Engineer: The target is the SUF system FeS assembly protein, NifU family: MDDIYREQILEHARHPRNFGHLPAPTVIREERNPLCGDQIRLELAITDDVITDVRFSGRGCAISQASASLLTEAIKGMPVAAAKQFSKDDLLDLIGIPLAHNPTRLKCALLSLKALKAGLYGVSQMDEDM

The starting minibinder is: SERERIRAQLLEDIAHVQERIRNTERRQAAEPRGAALWELHKRLLRMFRAYLRMLKRQLREVEA

Predicted structure:
Amino acid sequence: MDDIYREQILEHARHPRNFGHLPAPTVIREERNPLCGDQIRLELAITDDVITDVRFSGRGCAISQASASLLTEAIKGMPVAAAKQFSKDDLLDLIGIPLAHNPTRLKCALLSLKALKAGLYGVSQMDEDM
Amino acid sequence: SERERIRAQLLEDIAHVQERIRNTERRQAAEPRGAALWELHKRLLRMFRAYLRMLKRQLREVEA
């Protein structure tokens, strides 16, 4: 049986979009998953309530890396208000694999979204908790 | 049999993807046309519909 979602995950893990750092980020947020050891750092450039640029970095499994790659690709250019409404369903649908019966991998898949939400709803523009 | 297991899995996958399509259509309808989330949902629907076509093709092959 062919699993085209697995091919997407591997491609994004191997060739992550928006990997790296911004020169002058408006928002920085790092989230860690203690269960799998994954760590995602998200950096946003926000101008006039639009996410004009985004980068992610960190370490993790193929699912967490591919998820961050897909999320950052989707939110680049998005108004902050729309990104605040970006849902778990939106991200899981982008990833496409059924994770409902694998809670460890589900937490890995949602780590980048957790970082995004913390950054958009948080009061800190810098995360020094490294 | 193996063929029966493959057919049953394909039917389950088809039903799941059809539910994702309906859910995504509802989310898209809740957004203004052309808005960022509306465009995201349009892209998701294109992906899911392509996948559904592939699954239906595989089911026809198993039933042939």

Analyst: All structures and mutation effects here are computed predictions, not measurements.

Engineer: Binder R20, on helix 1, forms a salt bridge with target D93. Would R20K make the binder better?

Analyst: Probably not; it looks worse. The candidate has no reliable predicted pose. Lysine keeps the charge, so arginine's reach or forked tip may matter.

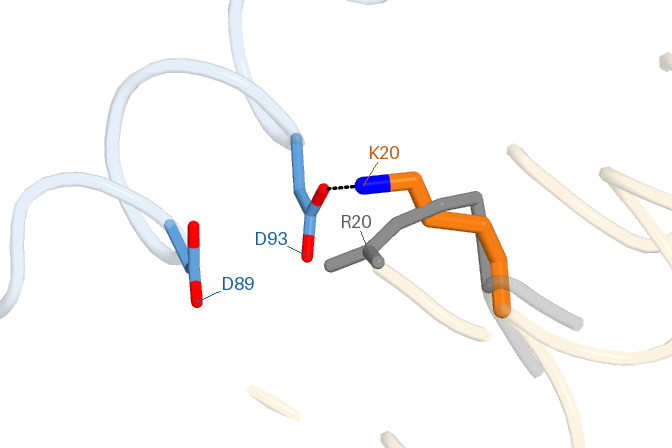
R20K near target D89 and D93, with the old side chain gray, the new one orange and target residues blue. Here and below, any dashes link polar atoms that lie close in one sampled model; the discussion ignores those that don't recur across predictions.

Engineer: E31, in the binder's loop, grazes target Q85. Does E31W reduce predicted affinity?

Analyst: Yes, it reduces it. The binder's placement becomes uncertain, perhaps because tryptophan is too bulky here.

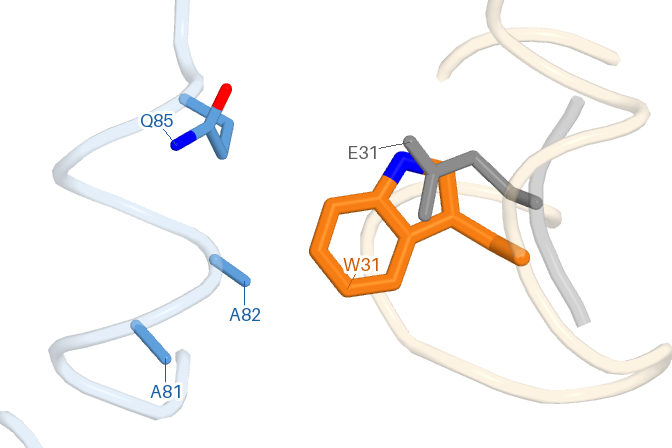
E31W beside target A81, A82 and Q85.

Engineer: R27, on helix 1, lies against target D89 and forms salt bridges with D90 and D93. What happens to binding with R27N?

Analyst: It is predicted to weaken, and no clear pose emerges. Short, neutral asparagine probably cannot engage that acidic cluster.

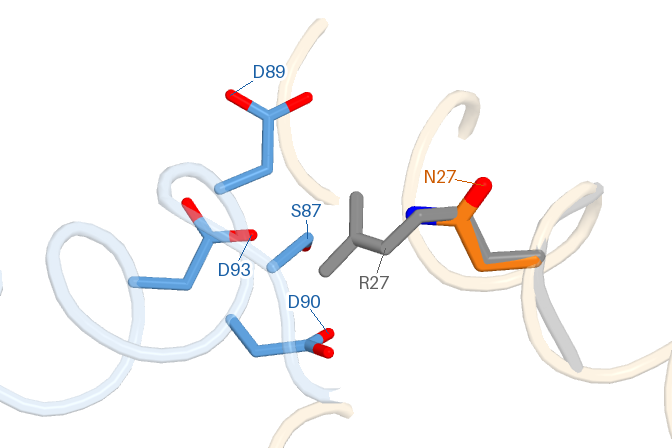
R27N overlaid on the parent pose, near target D89, D90 and D93.

Engineer: Is binding lost with R20Y, which replaces an arginine paired with target D93?

Analyst: No, it's roughly preserved in the prediction, but the binder sits differently. Y20 hydrogen-bonds to the backbone of target A74 and rests against G77 and M78, so it isn't doing arginine's job. The parent sequence keeps R20.

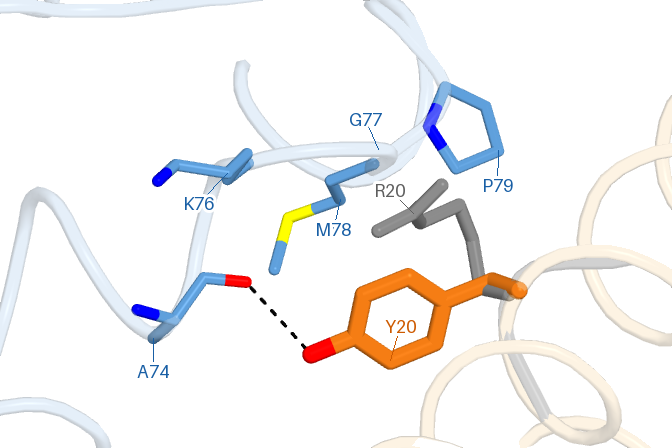
R20Y near target A74, G77 and M78, with the parent overlaid on the candidate's pose.

Engineer: Back at R27, which bridges target D90 and D93, what does R27H do to affinity?

Analyst: It lowers predicted affinity and leaves the pose unresolved. Histidine is shorter and mostly uncharged, likely a poor partner for aspartates.

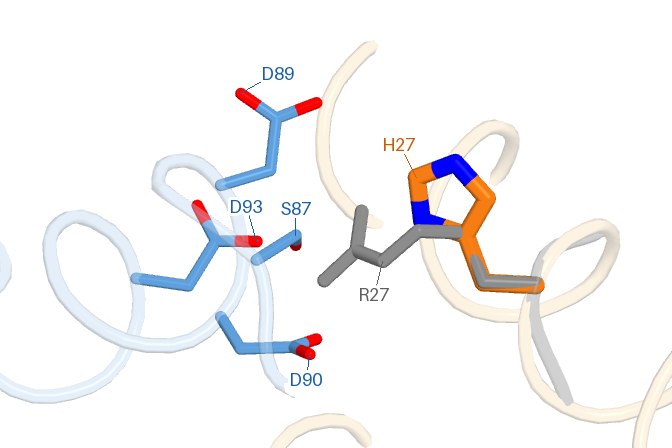
R27H overlaid on the parent pose, near target D89, D90 and D93.

Engineer: Would R20H, at the other salt bridge to target D93, make the binder better?

Analyst: Probably not; it looks worse, with no dependable placement. Histidine presumably cannot maintain that bridge.

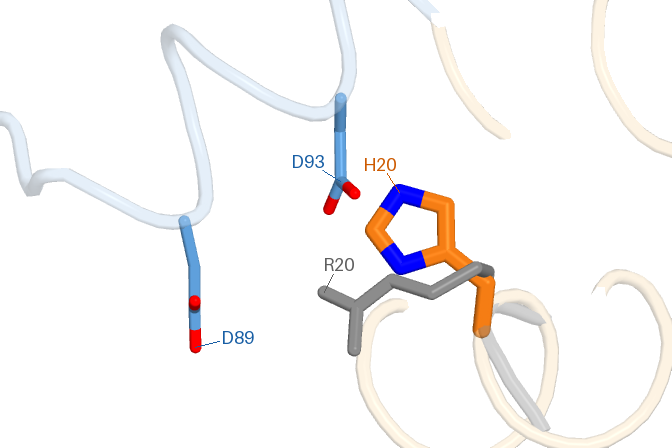
R20H overlaid on the parent pose, near target D89 and D93.

Engineer: L44, on binder helix 2, sits against target D93 and L94. Does L44F reduce expected affinity?

Analyst: Yes, it does. The candidate finds no convincing pose; the larger ring may crowd a spot that fits leucine.

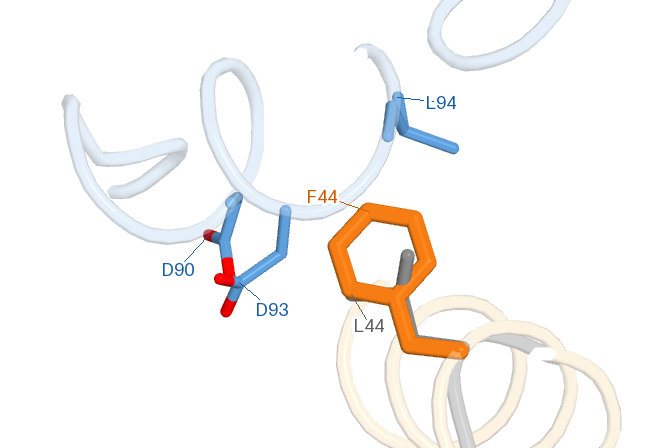
L44F overlaid on the parent pose, near target D90, D93 and L94.

Engineer: Further along helix 2, Y51 contacts target I4 and Y5. What happens if we go with Y51W?

Analyst: Predicted binding gets weaker, and the pose is uncertain. Both residues are aromatic, so tyrosine's size or hydroxyl may matter.

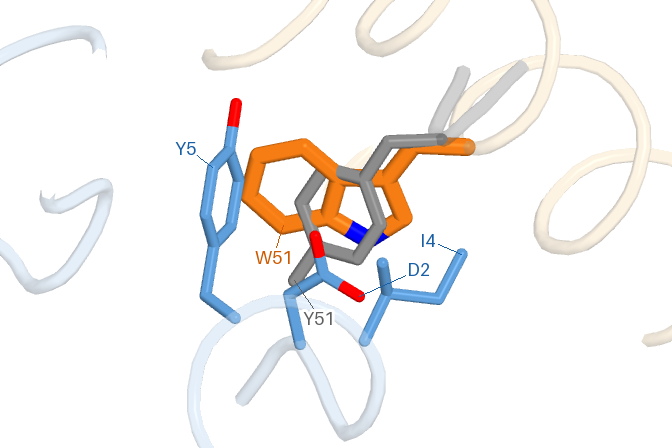
Y51W beside target D2, I4 and Y5.

Engineer: H16, on helix 1, has no consistent contact with the target. Is binding lost with H16F?

Analyst: No, a large gain is predicted. F16 packs against target P98, and binder R20 adds a salt bridge to target D89. The nonpolar ring probably suits proline's hydrocarbon surface. H16F enters the parent sequence.

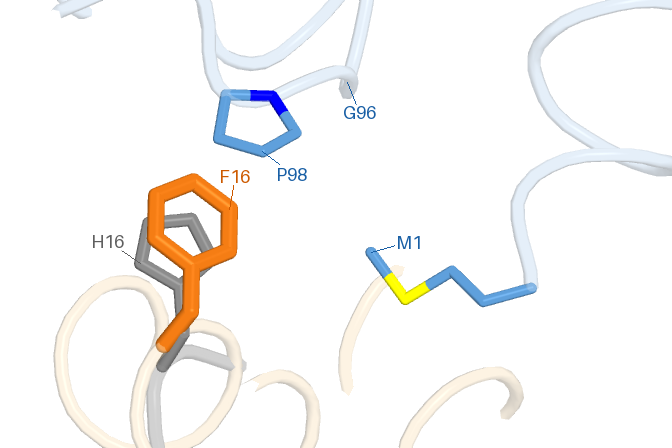
H16F beside target M1, G96 and P98.

Engineer: In this parent, loop residue E31 makes no lasting target contact. What does E31Q do to affinity?

Analyst: It raises predicted affinity. Q31 hydrogen-bonds to target Q85, and shedding a negative charge may also help near an acidic surface. The parent sequence takes E31Q too.

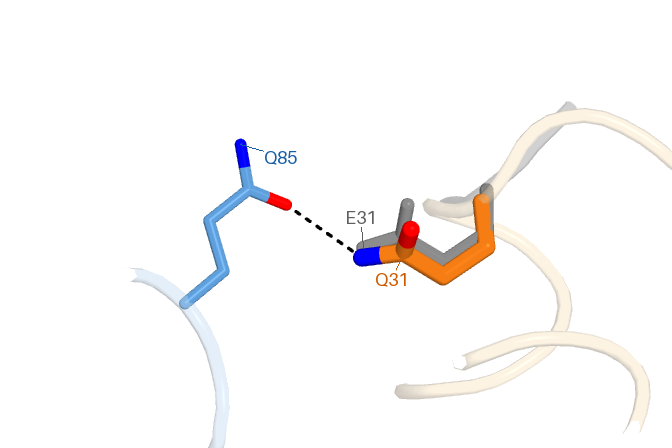
E31Q beside target Q85.

Engineer: Binder F16 now touches target M1 and P98. Would reverting it with F16H make the binder better?

Analyst: Probably not; it looks worse. Histidine only brushes P98, which supports the value of a nonpolar ring there.

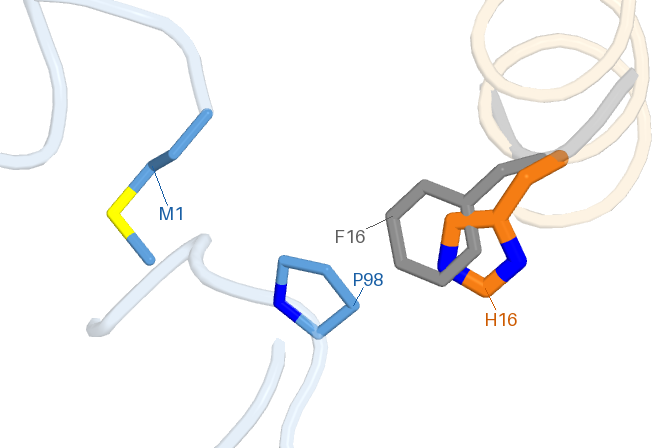
F16H beside target M1 and P98.

Engineer: Binder R27 still pairs with target D90 and D93. Does R27Y reduce affinity?

Analyst: Yes, the predicted drop is large, and no trustworthy pose remains. Tyrosine offers length but lacks the positive charge this site seems to need.

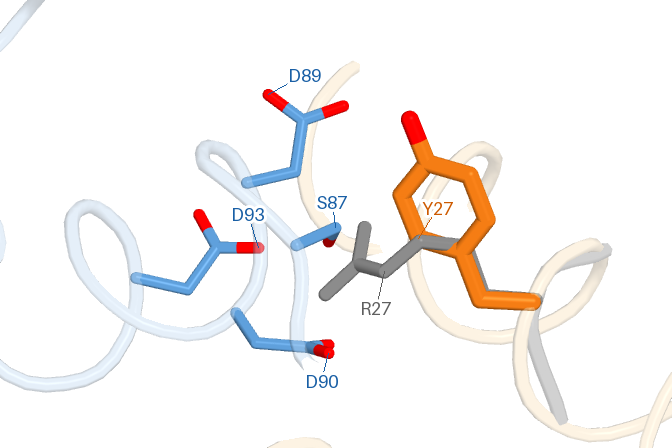
R27Y overlaid on the parent pose, near target D89, D90 and D93.

Engineer: What happens with R27Q, putting a flexible polar residue in place of that bridging arginine?

Analyst: Modelled binding gets far weaker. Q27 only skims target D89 and D90. Binder Q31 also loses its hydrogen bond to target Q85, and binder L37 its contact with target A82, suggesting that the salt bridges steady neighbouring contacts.

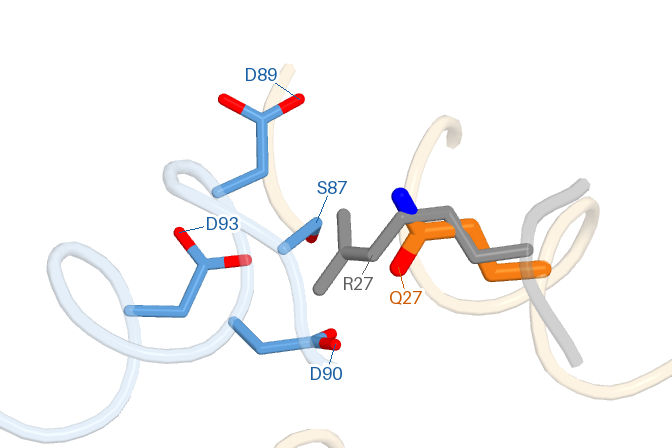
R27Q beside target D89, D90 and D93.

Engineer: F48, on helix 2, leans on target D93. Is binding lost with F48L?

Analyst: Yes, predicted binding declines sharply. L48 keeps no stable contact with the target, so leucine appears too short, despite being hydrophobic.

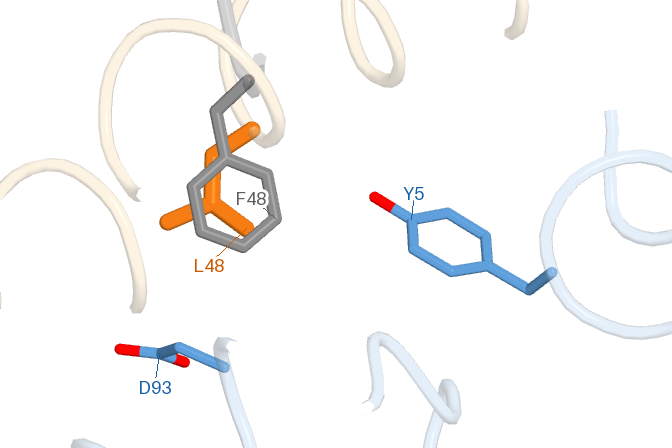
F48L near target Y5 and D93.

Engineer: What does F16L, replacing the ring against target M1 and P98, do to affinity?

Analyst: It lowers computed affinity. L16 has no persistent target contact. Taken with histidine's result, this suggests the position needs both a ring's reach and nonpolar character.

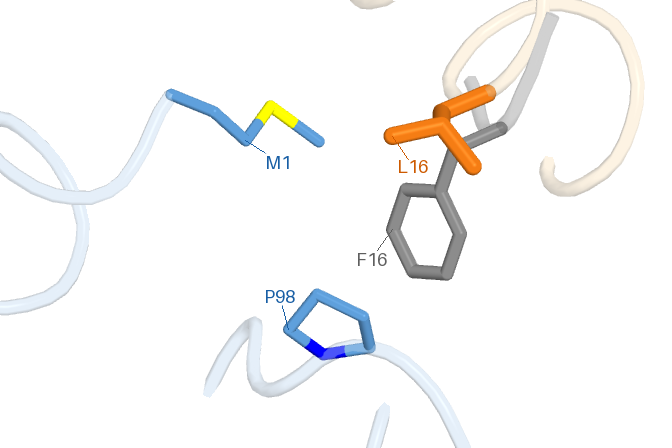
F16L near target M1 and P98.

Engineer: Would F48Y, adding a hydroxyl to the ring on target D93, make the binder better?

Analyst: Probably not; it looks unchanged. Y48 still packs against D93 and adds a hydrogen bond to it. The ring seems to be what counts, and the parent sequence keeps F48.

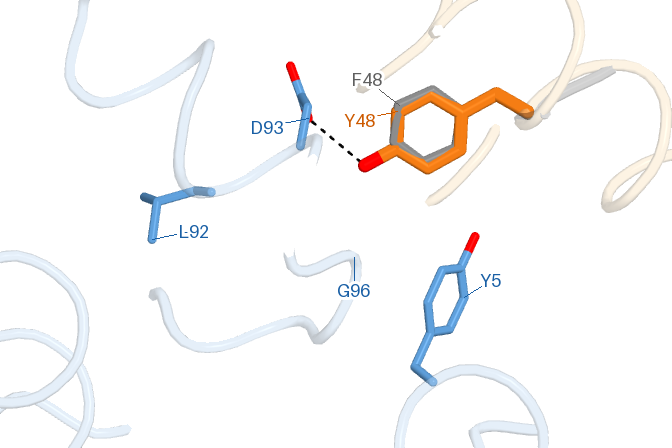
F48Y beside target Y5, L92, D93 and G96.

Engineer: L37, on helix 2, nestles against target A82, Q85 and F86. Does L37R reduce expected affinity?

Analyst: Yes, greatly. The pose changes, with R37 touching target Q85, hydrogen-bonding to its backbone and forming a salt bridge with D90. These polar contacts apparently cannot replace hydrophobic packing on A82 and F86.

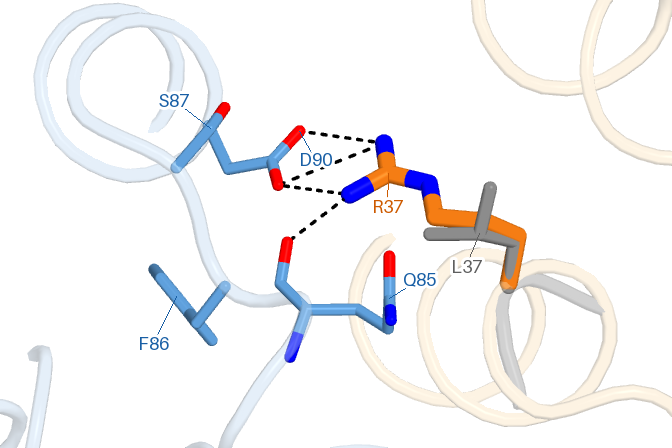
L37R near target Q85, F86 and D90, with the parent overlaid on the candidate's pose.

Engineer: M47, on helix 2, makes only glancing contact with target Y5 and D93. What happens if we go with M47K?

Analyst: Predicted binding improves. K47 lies along target Y5 and hydrogen-bonds to Q8, plausibly using both its hydrocarbon stem and its amine. Binder F16 gains contact with target I97, and binder F48 with target Y5 and G96, while binder D13 leaves target M1. M47K joins the parent sequence.

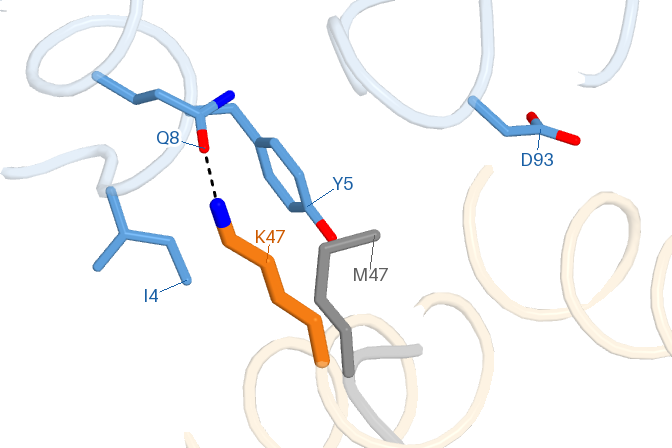
M47K beside target Y5, Q8 and D93.

Engineer: Q9, on helix 1, scarcely reaches target M1. Is binding lost with Q9E?

Analyst: No, it's predicted to stay about the same. E9 touches M1 just as lightly, so the position is probably peripheral. The parent sequence keeps Q9.

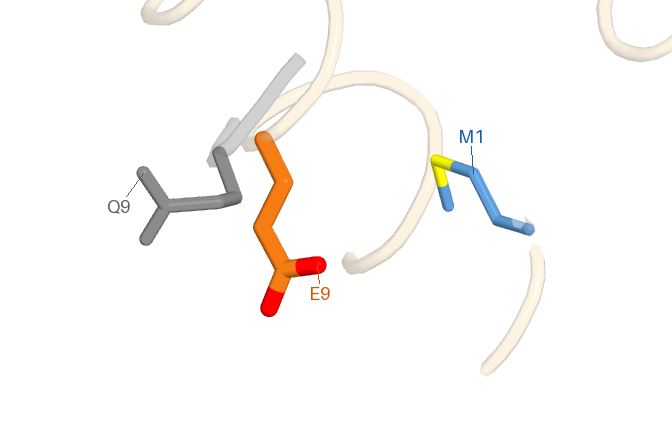
Q9E beside target M1.

Engineer: Which candidate is best overall?

Analyst: The one carrying H16F, E31Q and M47K, which has a confidently predicted interface and ranks far above the start: SERERIRAQLLEDIAFVQERIRNTERRQAAQPRGAALWELHKRLLRKFRAYLRMLKRQLREVEA

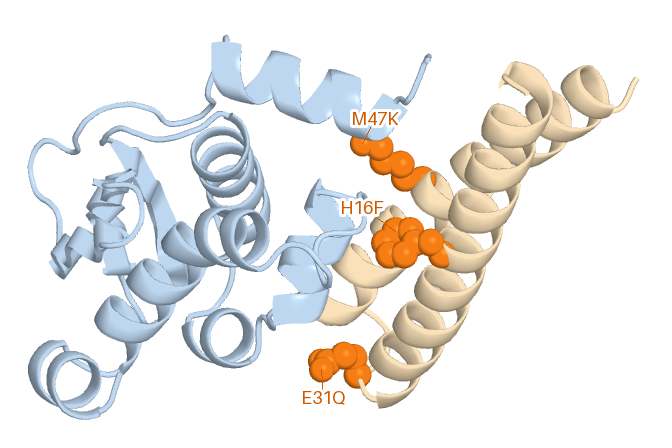
The final complex, with the target pale blue, the binder pale orange and side chains that differ from the start as orange spheres.

Engineer: What does this target want from a binder?

Analyst: The predictions favor arginines at binder positions 20 and 27, facing the target's acidic D89, D90 and D93. Every replacement tried at 27 fares worse. At 20, even lysine falls short, and tyrosine draws level only in another pose. Binder T24 and H41 add hydrogen bonds to the same cluster, though no candidate tests them.

Around those charges, they favor well-fitted packing: phenylalanine at binder 16 against target I97 and P98, leucine at 37 against target A82 and F86, and leucine at 44 against target D93 and L94. Binder 48 does best with phenylalanine or tyrosine over target D93, and binder 51 with tyrosine against target I4 and Y5. Glutamine at binder 31 and lysine at 47 supply hydrogen bonds to target Q85 and Q8, respectively.

On the binder, the predictions disfavor trading the rings at 16 or 48 for leucine, and placing histidine at 16 or arginine at 37. They also argue against the extra bulk of phenylalanine at 44 and tryptophan at 31 or 51.